Substitutions in a nanobody against a YlbF family regulator

A tyrosine on one of the target's helices lies at the heart of this binding site, where residues from all three of the starting nanobody's binding loops (CDR1, CDR2 and CDR3) and its framework meet it. The target is a YlbF family regulator from Bacillota, possibly just one domain of it. All structures and changes in binding described here come from computation, not experiment.

Target sequence: MTSEEIIKMAFELGNAVAQSEEIEGLKASQARVSQDHIAYDLIMSYQDAKSKMENKLQDGLSLGQAEQANLKNLEQELKSNSIINELMAAQEKFDNLMQAVYFAMNQALSGGCSSGCDSCGGSCNM

Starting nanobody: QVQLQESGGGLVQAGGSLRLSCAASGSSLSDYITGWYRQAPGKQRELVAVILDGATSYADSVKGRFTISRDNAKNTVYLQMDSLRPEDTAVYYCNALGVLRGFNVYWGQGTQVTVSS

Backbone model:
Amino acid sequence: MTSEEIIKMAFELGNAVAQSEEIEGLKASQARVSQDHIAYDLIMSYQDAKSKMENKLQDGLSLGQAEQANLKNLEQELKSNSIINELMAAQEKFDNLMQAVYFAMNQALSGGCSSGCDSCGGSCNM
Amino acid sequence: QVQLQESGGGLVQAGGSLRLSCAASGSSLSDYITGWYRQAPGKQRELVAVILDGATSYADSVKGRFTISRDNAKNTVYLQMDSLRPEDTAVYYCNALGVLRGFNVYWGQGTQVTVSS
């Protein structure tokens, strides 16, 4: 099988994922966020606070109590927003699909063991 | 990674119009929620408009005067600003949010808009 044929099969897999129920749910949730600028701005505020925290930790600094409290408050606001919750639930469903796809691909790459332990001529436990 | 570059800022008289452009490179914007923020001197950055395909939202201060649009073929987001007021004077930032896996945020460097009375 040529590299071009393998790449074509990868594109077909990508198209199948793009038509999944998981992607449809994610696109619907994205559209709801784009129609609610308050939800969008809340996500952006959270990411700004999280990025500032990560930069401080990378520089060997610790967060002050006010910064920690602000980040906790933003996390609580995210979790209590129904539009953001729907988006995060859709993200989880998509992540589960992609983990299953990745797992299937890794099992196929280990096909010597999946074709039978006798065929591998060795341990199939790992 | 998405890289964003704004253009179209400048000086305009009150009541005038400007069109801002935000060109993206490195990745297609088709899967990103995109928007415009602005920051006036001494103020916090504030959201102006958001778009994903035909789904839009606007801050109350700009409704009816500003129109966000996106051209996926040109990988570009636009902000048409009409009936400009001195209060619209700010640096305008384009941004993109990827939500496929977590939250991935990208910002442009900004373009200055100055509205004189």

Numbering runs sequentially along each chain, without an antibody numbering scheme, making that tyrosine Tyr40. Every substitution is in the nanobody, and each trial is compared with the current lead, initially the starting design.

Trial 1. Thr56Ser+Ala96Asp weakens the modelled interaction. Both positions are peripheral before and after: 56 in CDR2 grazes the target's Ser34 and Gln35, and 96 in CDR3 grazes its Tyr40. Nearby, the nanobody's Ala55 and Ser57 stop packing against the target's Ala31 and His37, respectively. The effect may be indirect, through loop shape, and cannot be assigned to either substitution.

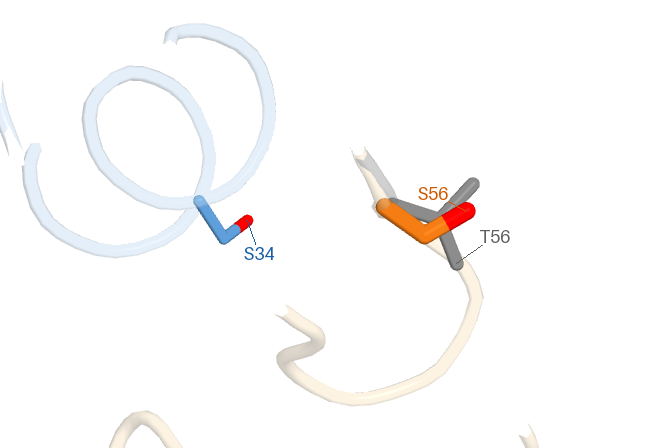
Thr56Ser beside the target's Ser34, with the old side chain gray, the new one orange and the target blue. Only one of the repeated predictions is pictured each time, with dashes for its possible hydrogen bonds; a bond that most other predictions lack is treated as absent in the text.

Trial 2. With Val105Pro in CDR3, the modelled interaction gets weaker. Proline rests on the target's Met44 and Gln47 as valine did, but the nanobody's Phe103 loses its packing against Gln47. Proline restricts the backbone and lacks an amide hydrogen, so it may disturb the loop even while keeping its own contacts.

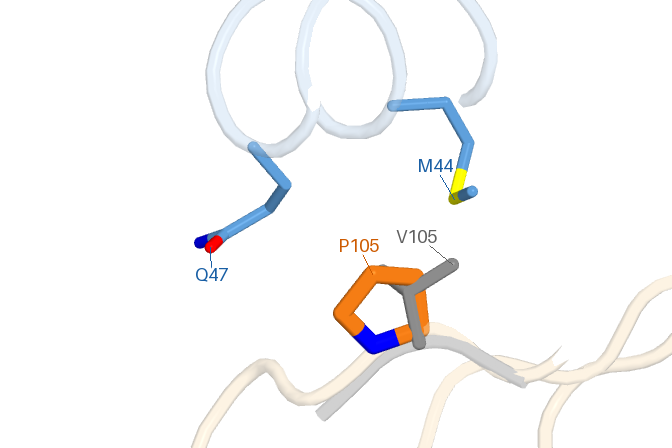
Val105Pro with the target's Met44 and Gln47.

Trial 3. Ser57Glu+Gly102Met gives a weaker modelled interaction. In CDR2, Ser57 makes a backbone-to-backbone hydrogen bond with the target's Ser34 and also bonds to the backbone and side chain of its His37. Glutamate keeps the packing but none of these bonds. In CDR3, Met102 adds packing on the target's Met88 and Gln91, which plausibly fails to offset the lost polar network.

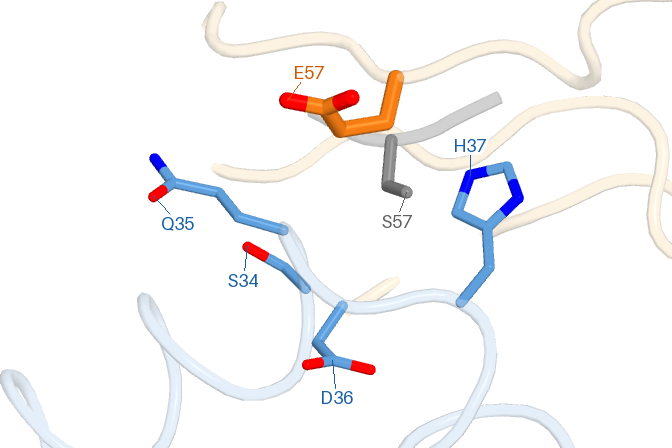
Ser57Glu with the target's Ser34, Gln35, Asp36 and His37.

Trial 4. Ile51Leu makes the modelled interaction much weaker. Either side chain at this CDR2 position only brushes the target's Ser34, so the contacts do not explain the drop. Isoleucine, branched close to the backbone, may support the loop from within in a way its isomer cannot.

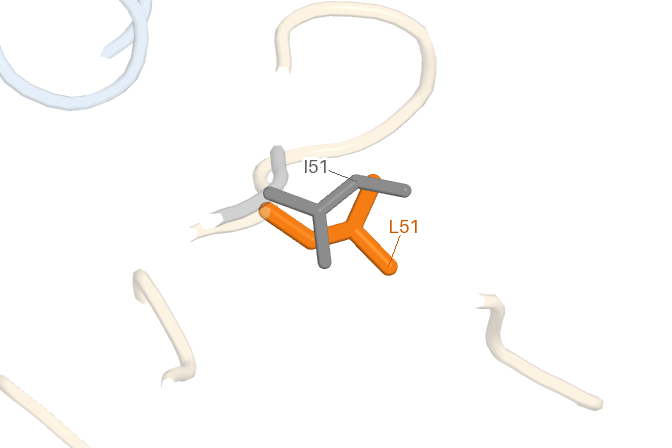
Ile51Leu, with no target residue close enough to draw.

Trial 5. The modelled interaction weakens sharply with Leu52Ile+Ala55Ser, both in CDR2. Isoleucine still lies against the target's Gln30. Ser55 forms a hydrogen bond to the target's Gln35 but gives up alanine's packing and its backbone bond to Ser34. The nanobody's Ser57 also loses its bonds to the target backbone at Ser34 and His37, suggesting that the pair unseats the loop.

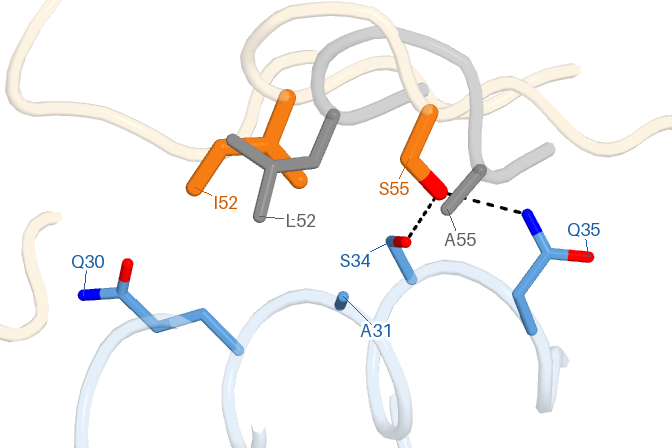
Leu52Ile+Ala55Ser with the target's Gln30, Ala31, Ser34 and Gln35.

Trial 6. Ile51Phe+Ser57Tyr leaves the modelled interaction far weaker. No reliable bound arrangement emerges, so new contacts cannot be described. Two large rings replace a possible loop support and a small hydrogen-bonding residue, and CDR2 may be unable to accommodate one or both.

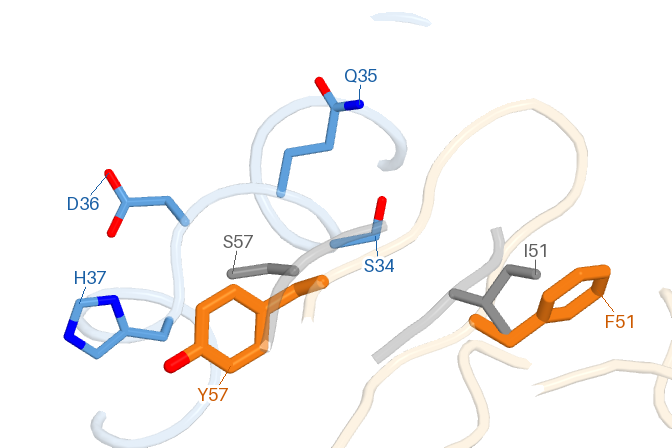
Ile51Phe+Ser57Tyr with the target's Ser34, Gln35, Asp36 and His37.

Trial 7. For Arg101Asn+Gly102Ile in CDR3, the modelled interaction is weaker. Position 101 touches the target only lightly with either residue. Ile102 keeps glycine's backbone bond to the target's Gln91, adds one to Gln47 and packs on Leu87 and Met88. However, the nanobody's Phe103 loses Leu87, and its Ile33 and Asn95 lose packing too. Bulk at 102 may rearrange existing contacts more than it adds to them.

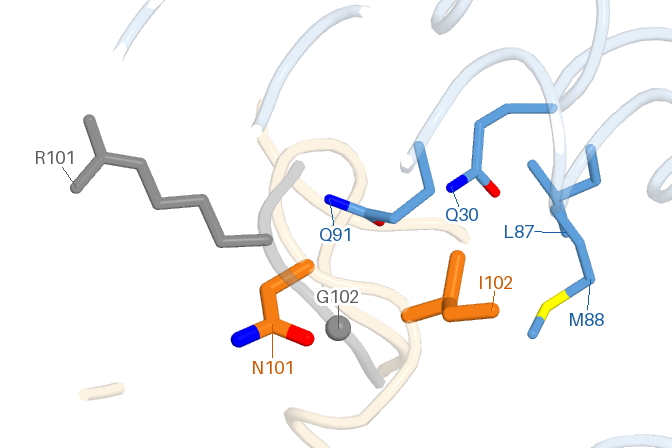
Arg101Asn+Gly102Ile with the target's Gln30, Leu87, Met88 and Gln91, the old nanobody laid onto the new pose.

Trial 8. Tyr58Arg+Phe103Leu greatly weakens the modelled interaction. In CDR2, the backbone bond from position 58 to the target's His37 disappears. In CDR3, Phe103 lay against the target's Ile43, Gln47 and Leu87, whereas leucine offers only a backbone bond to Gln47. Leucine may be too short to cover this largely hydrophobic patch, though either loss could matter.

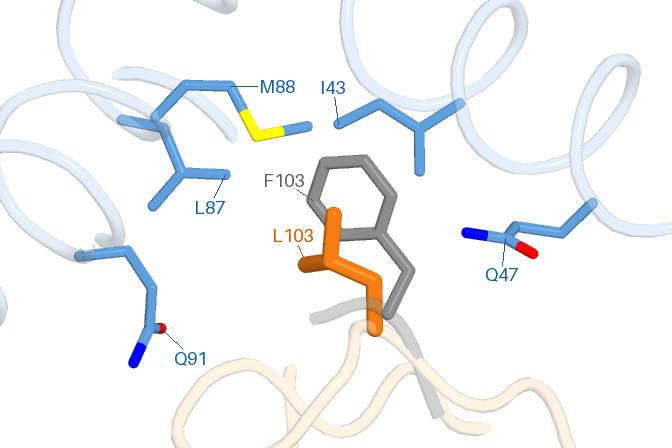
Phe103Leu with the target's Ile43, Gln47, Leu87, Met88 and Gln91.

Trial 9. Ala55Asn+Arg101Gly strengthens the modelled interaction and becomes the current lead. Asn55 packs on the target's Gln35 and hydrogen-bonds to it, although alanine's contacts with Ala31 and Ser34 are lost. Gly101 drops arginine's faint contacts with the target's Phe94, Asp95 and Met98. Two amides make natural partners, but Ser55 also bonded to Gln35 in trial 5, so that bond alone is no guarantee. Glycine's flexibility could contribute, and the two effects cannot be separated.

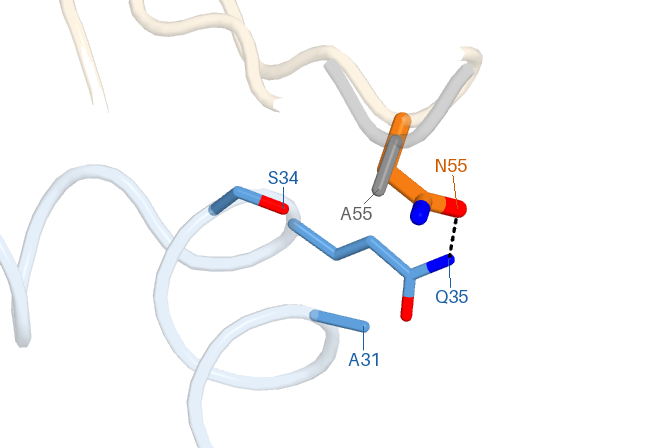
Ala55Asn with the target's Ala31, Ser34 and Gln35.

Trial 10. With Leu52Phe, the modelled interaction gets stronger, and this design becomes the current lead. Leucine reached only the target's Gln30, while phenylalanine spreads over Lys27, Gln30 and Ala31. A broad ring suits the alanine methyl and the nonpolar stems of lysine and glutamine. The nanobody's Asn55 also picks up packing on Ala31 and a backbone bond to Ser34. Despite a few losses elsewhere, the ring appears to seat CDR2 more snugly.

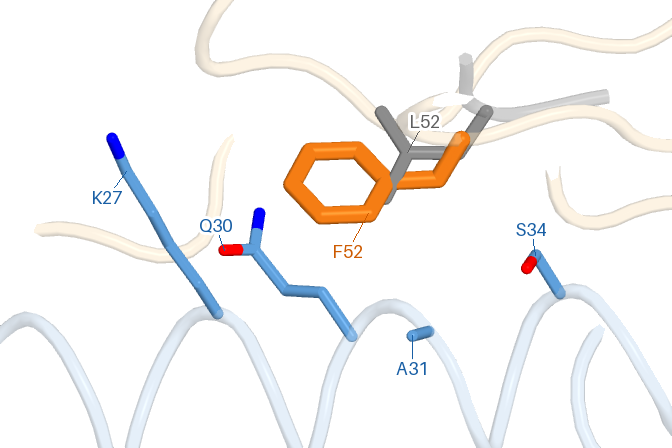
Leu52Phe with the target's Lys27, Gln30, Ala31 and Ser34.

Trial 11. Tyr32Leu+Phe103Met leaves the modelled interaction about the same, so the current lead stays. Position 32 in CDR1 has no lasting target contact either way. Met103 gives up phenylalanine's contacts with the target's Gln47 but still covers Ile43, Leu87 and Gln91. A long, flexible hydrophobic side chain can apparently stand in for the ring.

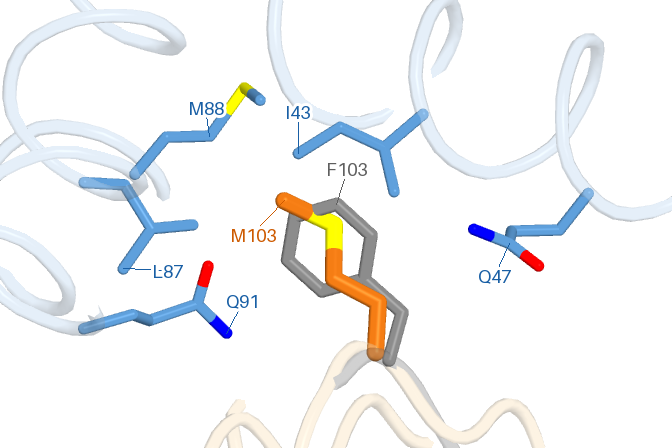
Phe103Met with the target's Ile43, Gln47, Leu87, Met88 and Gln91.

Trial 12. Gly35Asp+Ser57Glu produces a far weaker modelled interaction. Asp35 in CDR1 packs against the target's Tyr40 and hydrogen-bonds to it, where glycine hardly touched. Glu57 again loses serine's bonds to the target's Ser34 and His37, and the nanobody's Phe52 slips off the target's Lys27. Both the broken network and the cost of burying a charge beside Tyr40 are plausible causes.

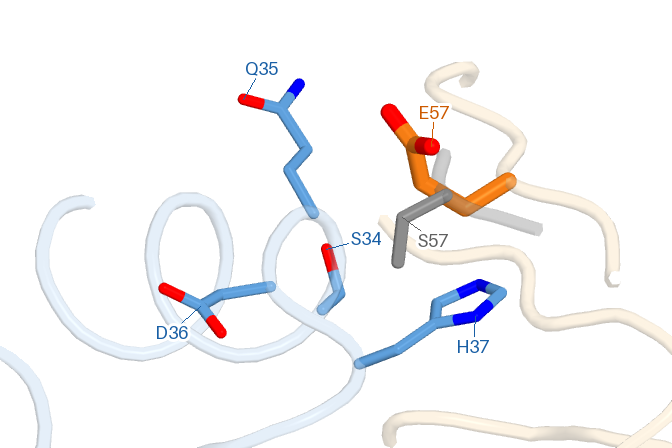
Ser57Glu with the target's Ser34, Gln35, Asp36 and His37.

Trial 13. After Gly101Leu, the modelled interaction is essentially unchanged and the current lead is kept. Glycine just grazes the target's Asp95, and leucine finds no consistent partner, though neighboring CDR3 contacts shift. The position seems tolerant, which argues against a special need for glycine's flexibility.

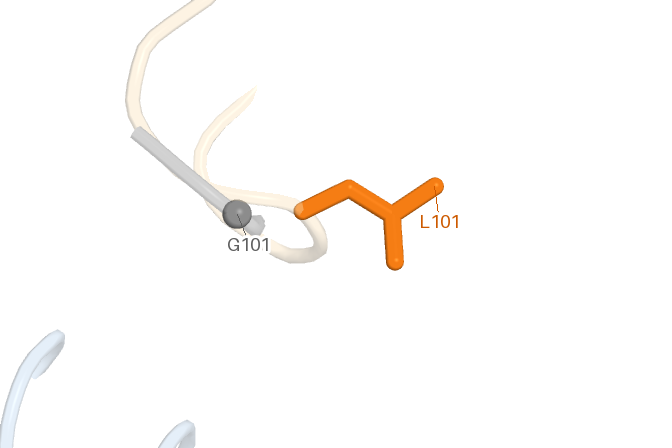
Gly101Leu, with no target residue close enough to draw.

Trial 14. Asp31Asn+Phe52Gln makes the modelled interaction weaker. Position 31 in CDR1 keeps its backbone bond to the target's Gln30. Gln52 only skims Gln30 and Ser34, abandoning the surface the ring covered, and the nanobody's Asn55 loses the target's Ala31 and Ser34. This largely reverses the gains of trial 10, making position 52 the likelier cause.

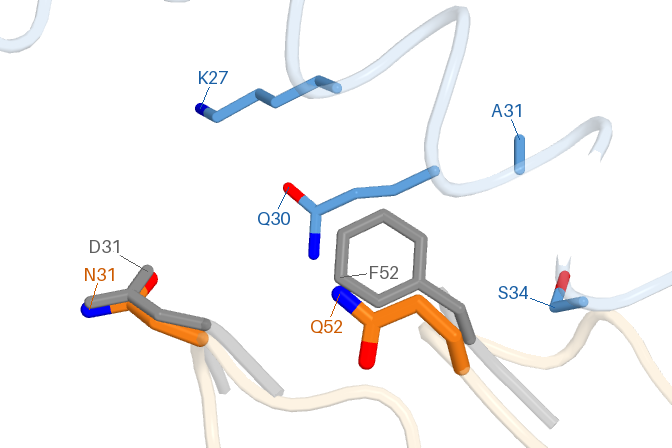
Asp31Asn+Phe52Gln with the target's Lys27, Gln30, Ala31 and Ser34.

Trial 15. The modelled interaction weakens with Phe52Gln+Ser57Lys. Gln52 again makes little contact. Lys57 packs on the target's Gln35 and His37 and bonds to His37 through its own backbone, but loses serine's bonds to the target backbone. A new salt bridge between the nanobody's Arg45 and the target's Asp48 apparently cannot make up for the CDR2 losses.

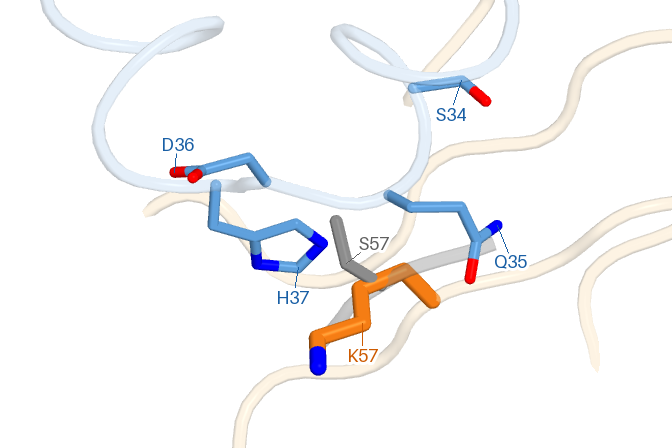
Ser57Lys with the target's Ser34, Gln35, Asp36 and His37.

Trial 16. Asn95Leu+Phe103Gln, both in CDR3, makes the modelled interaction much weaker. Asn95 packed on the target's Tyr40 and hydrogen-bonded to it, while leucine scarcely meets it and has no polar group to offer. Gln103 retains the backbone bond to the target's Gln47 but none of the ring's packing. Each substitution seems to put the wrong chemistry against its patch, though their shares are unknown.

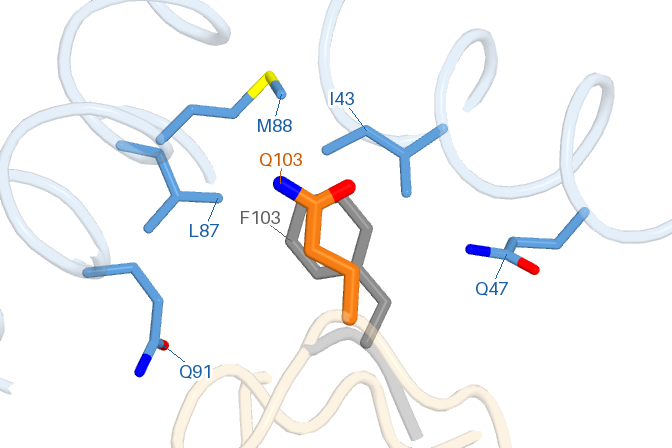
Phe103Gln with the target's Ile43, Gln47, Leu87, Met88 and Gln91.

The best design overall is the lead from trial 10, carrying Leu52Phe+Ala55Asn+Arg101Gly. Its modelled interaction is far stronger than that of the starting nanobody, and its interface is predicted with confidence.

Final nanobody: QVQLQESGGGLVQAGGSLRLSCAASGSSLSDYITGWYRQAPGKQRELVAVIFDGNTSYADSVKGRFTISRDNAKNTVYLQMDSLRPEDTAVYYCNALGVLGGFNVYWGQGTQVTVSS

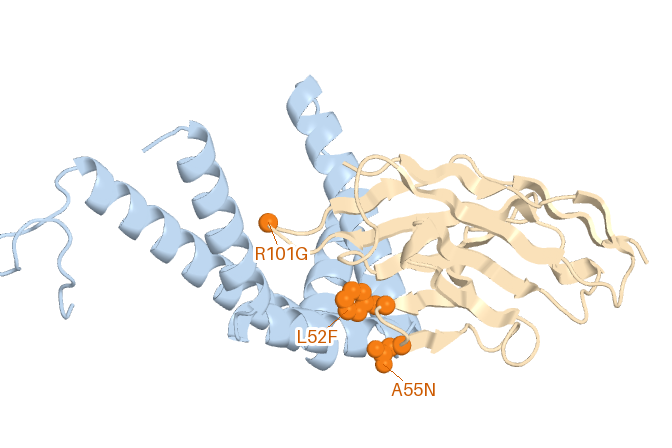
The final complex, with the target pale blue, the nanobody pale orange and the side chains that differ from the start as orange spheres.

Around the target's Tyr40 and Met44, the predictions favor a mostly hydrophobic cover with a few polar partners. The nanobody's Ile33, Leu47, Val50, Leu97 and Val105 supply the cover, while its Asn95 hydrogen-bonds to Tyr40 and its Tyr37 to the target's Asp41. Of these, only 95 and 105 were varied.

In CDR2, they favor an aromatic ring at 52 over the target's Lys27, Gln30 and Ala31, the only gain traced to a single substitution. They also favor asparagine at 55 beside the target's Gln35, the original isoleucine at 51, and a small serine at 57 bonding to the target backbone at Ser34 and His37. In CDR3, position 103 does best with phenylalanine or methionine against the target's Ile43, Leu87 and Gln91, while 101 accepts glycine or leucine.

The predictions argue against leucine at 51 and proline at 105. With less certainty, because these came in pairs, they also disfavor large or charged residues at 57, glutamine at 52, leucine or glutamine at 103, bulk at 102, aspartate at 35 and leucine at 95. Against this target, a new contact seldom pays when it comes with the loss of CDR2's hydrogen bonds to the target backbone or of the hydrophobic packing at 103.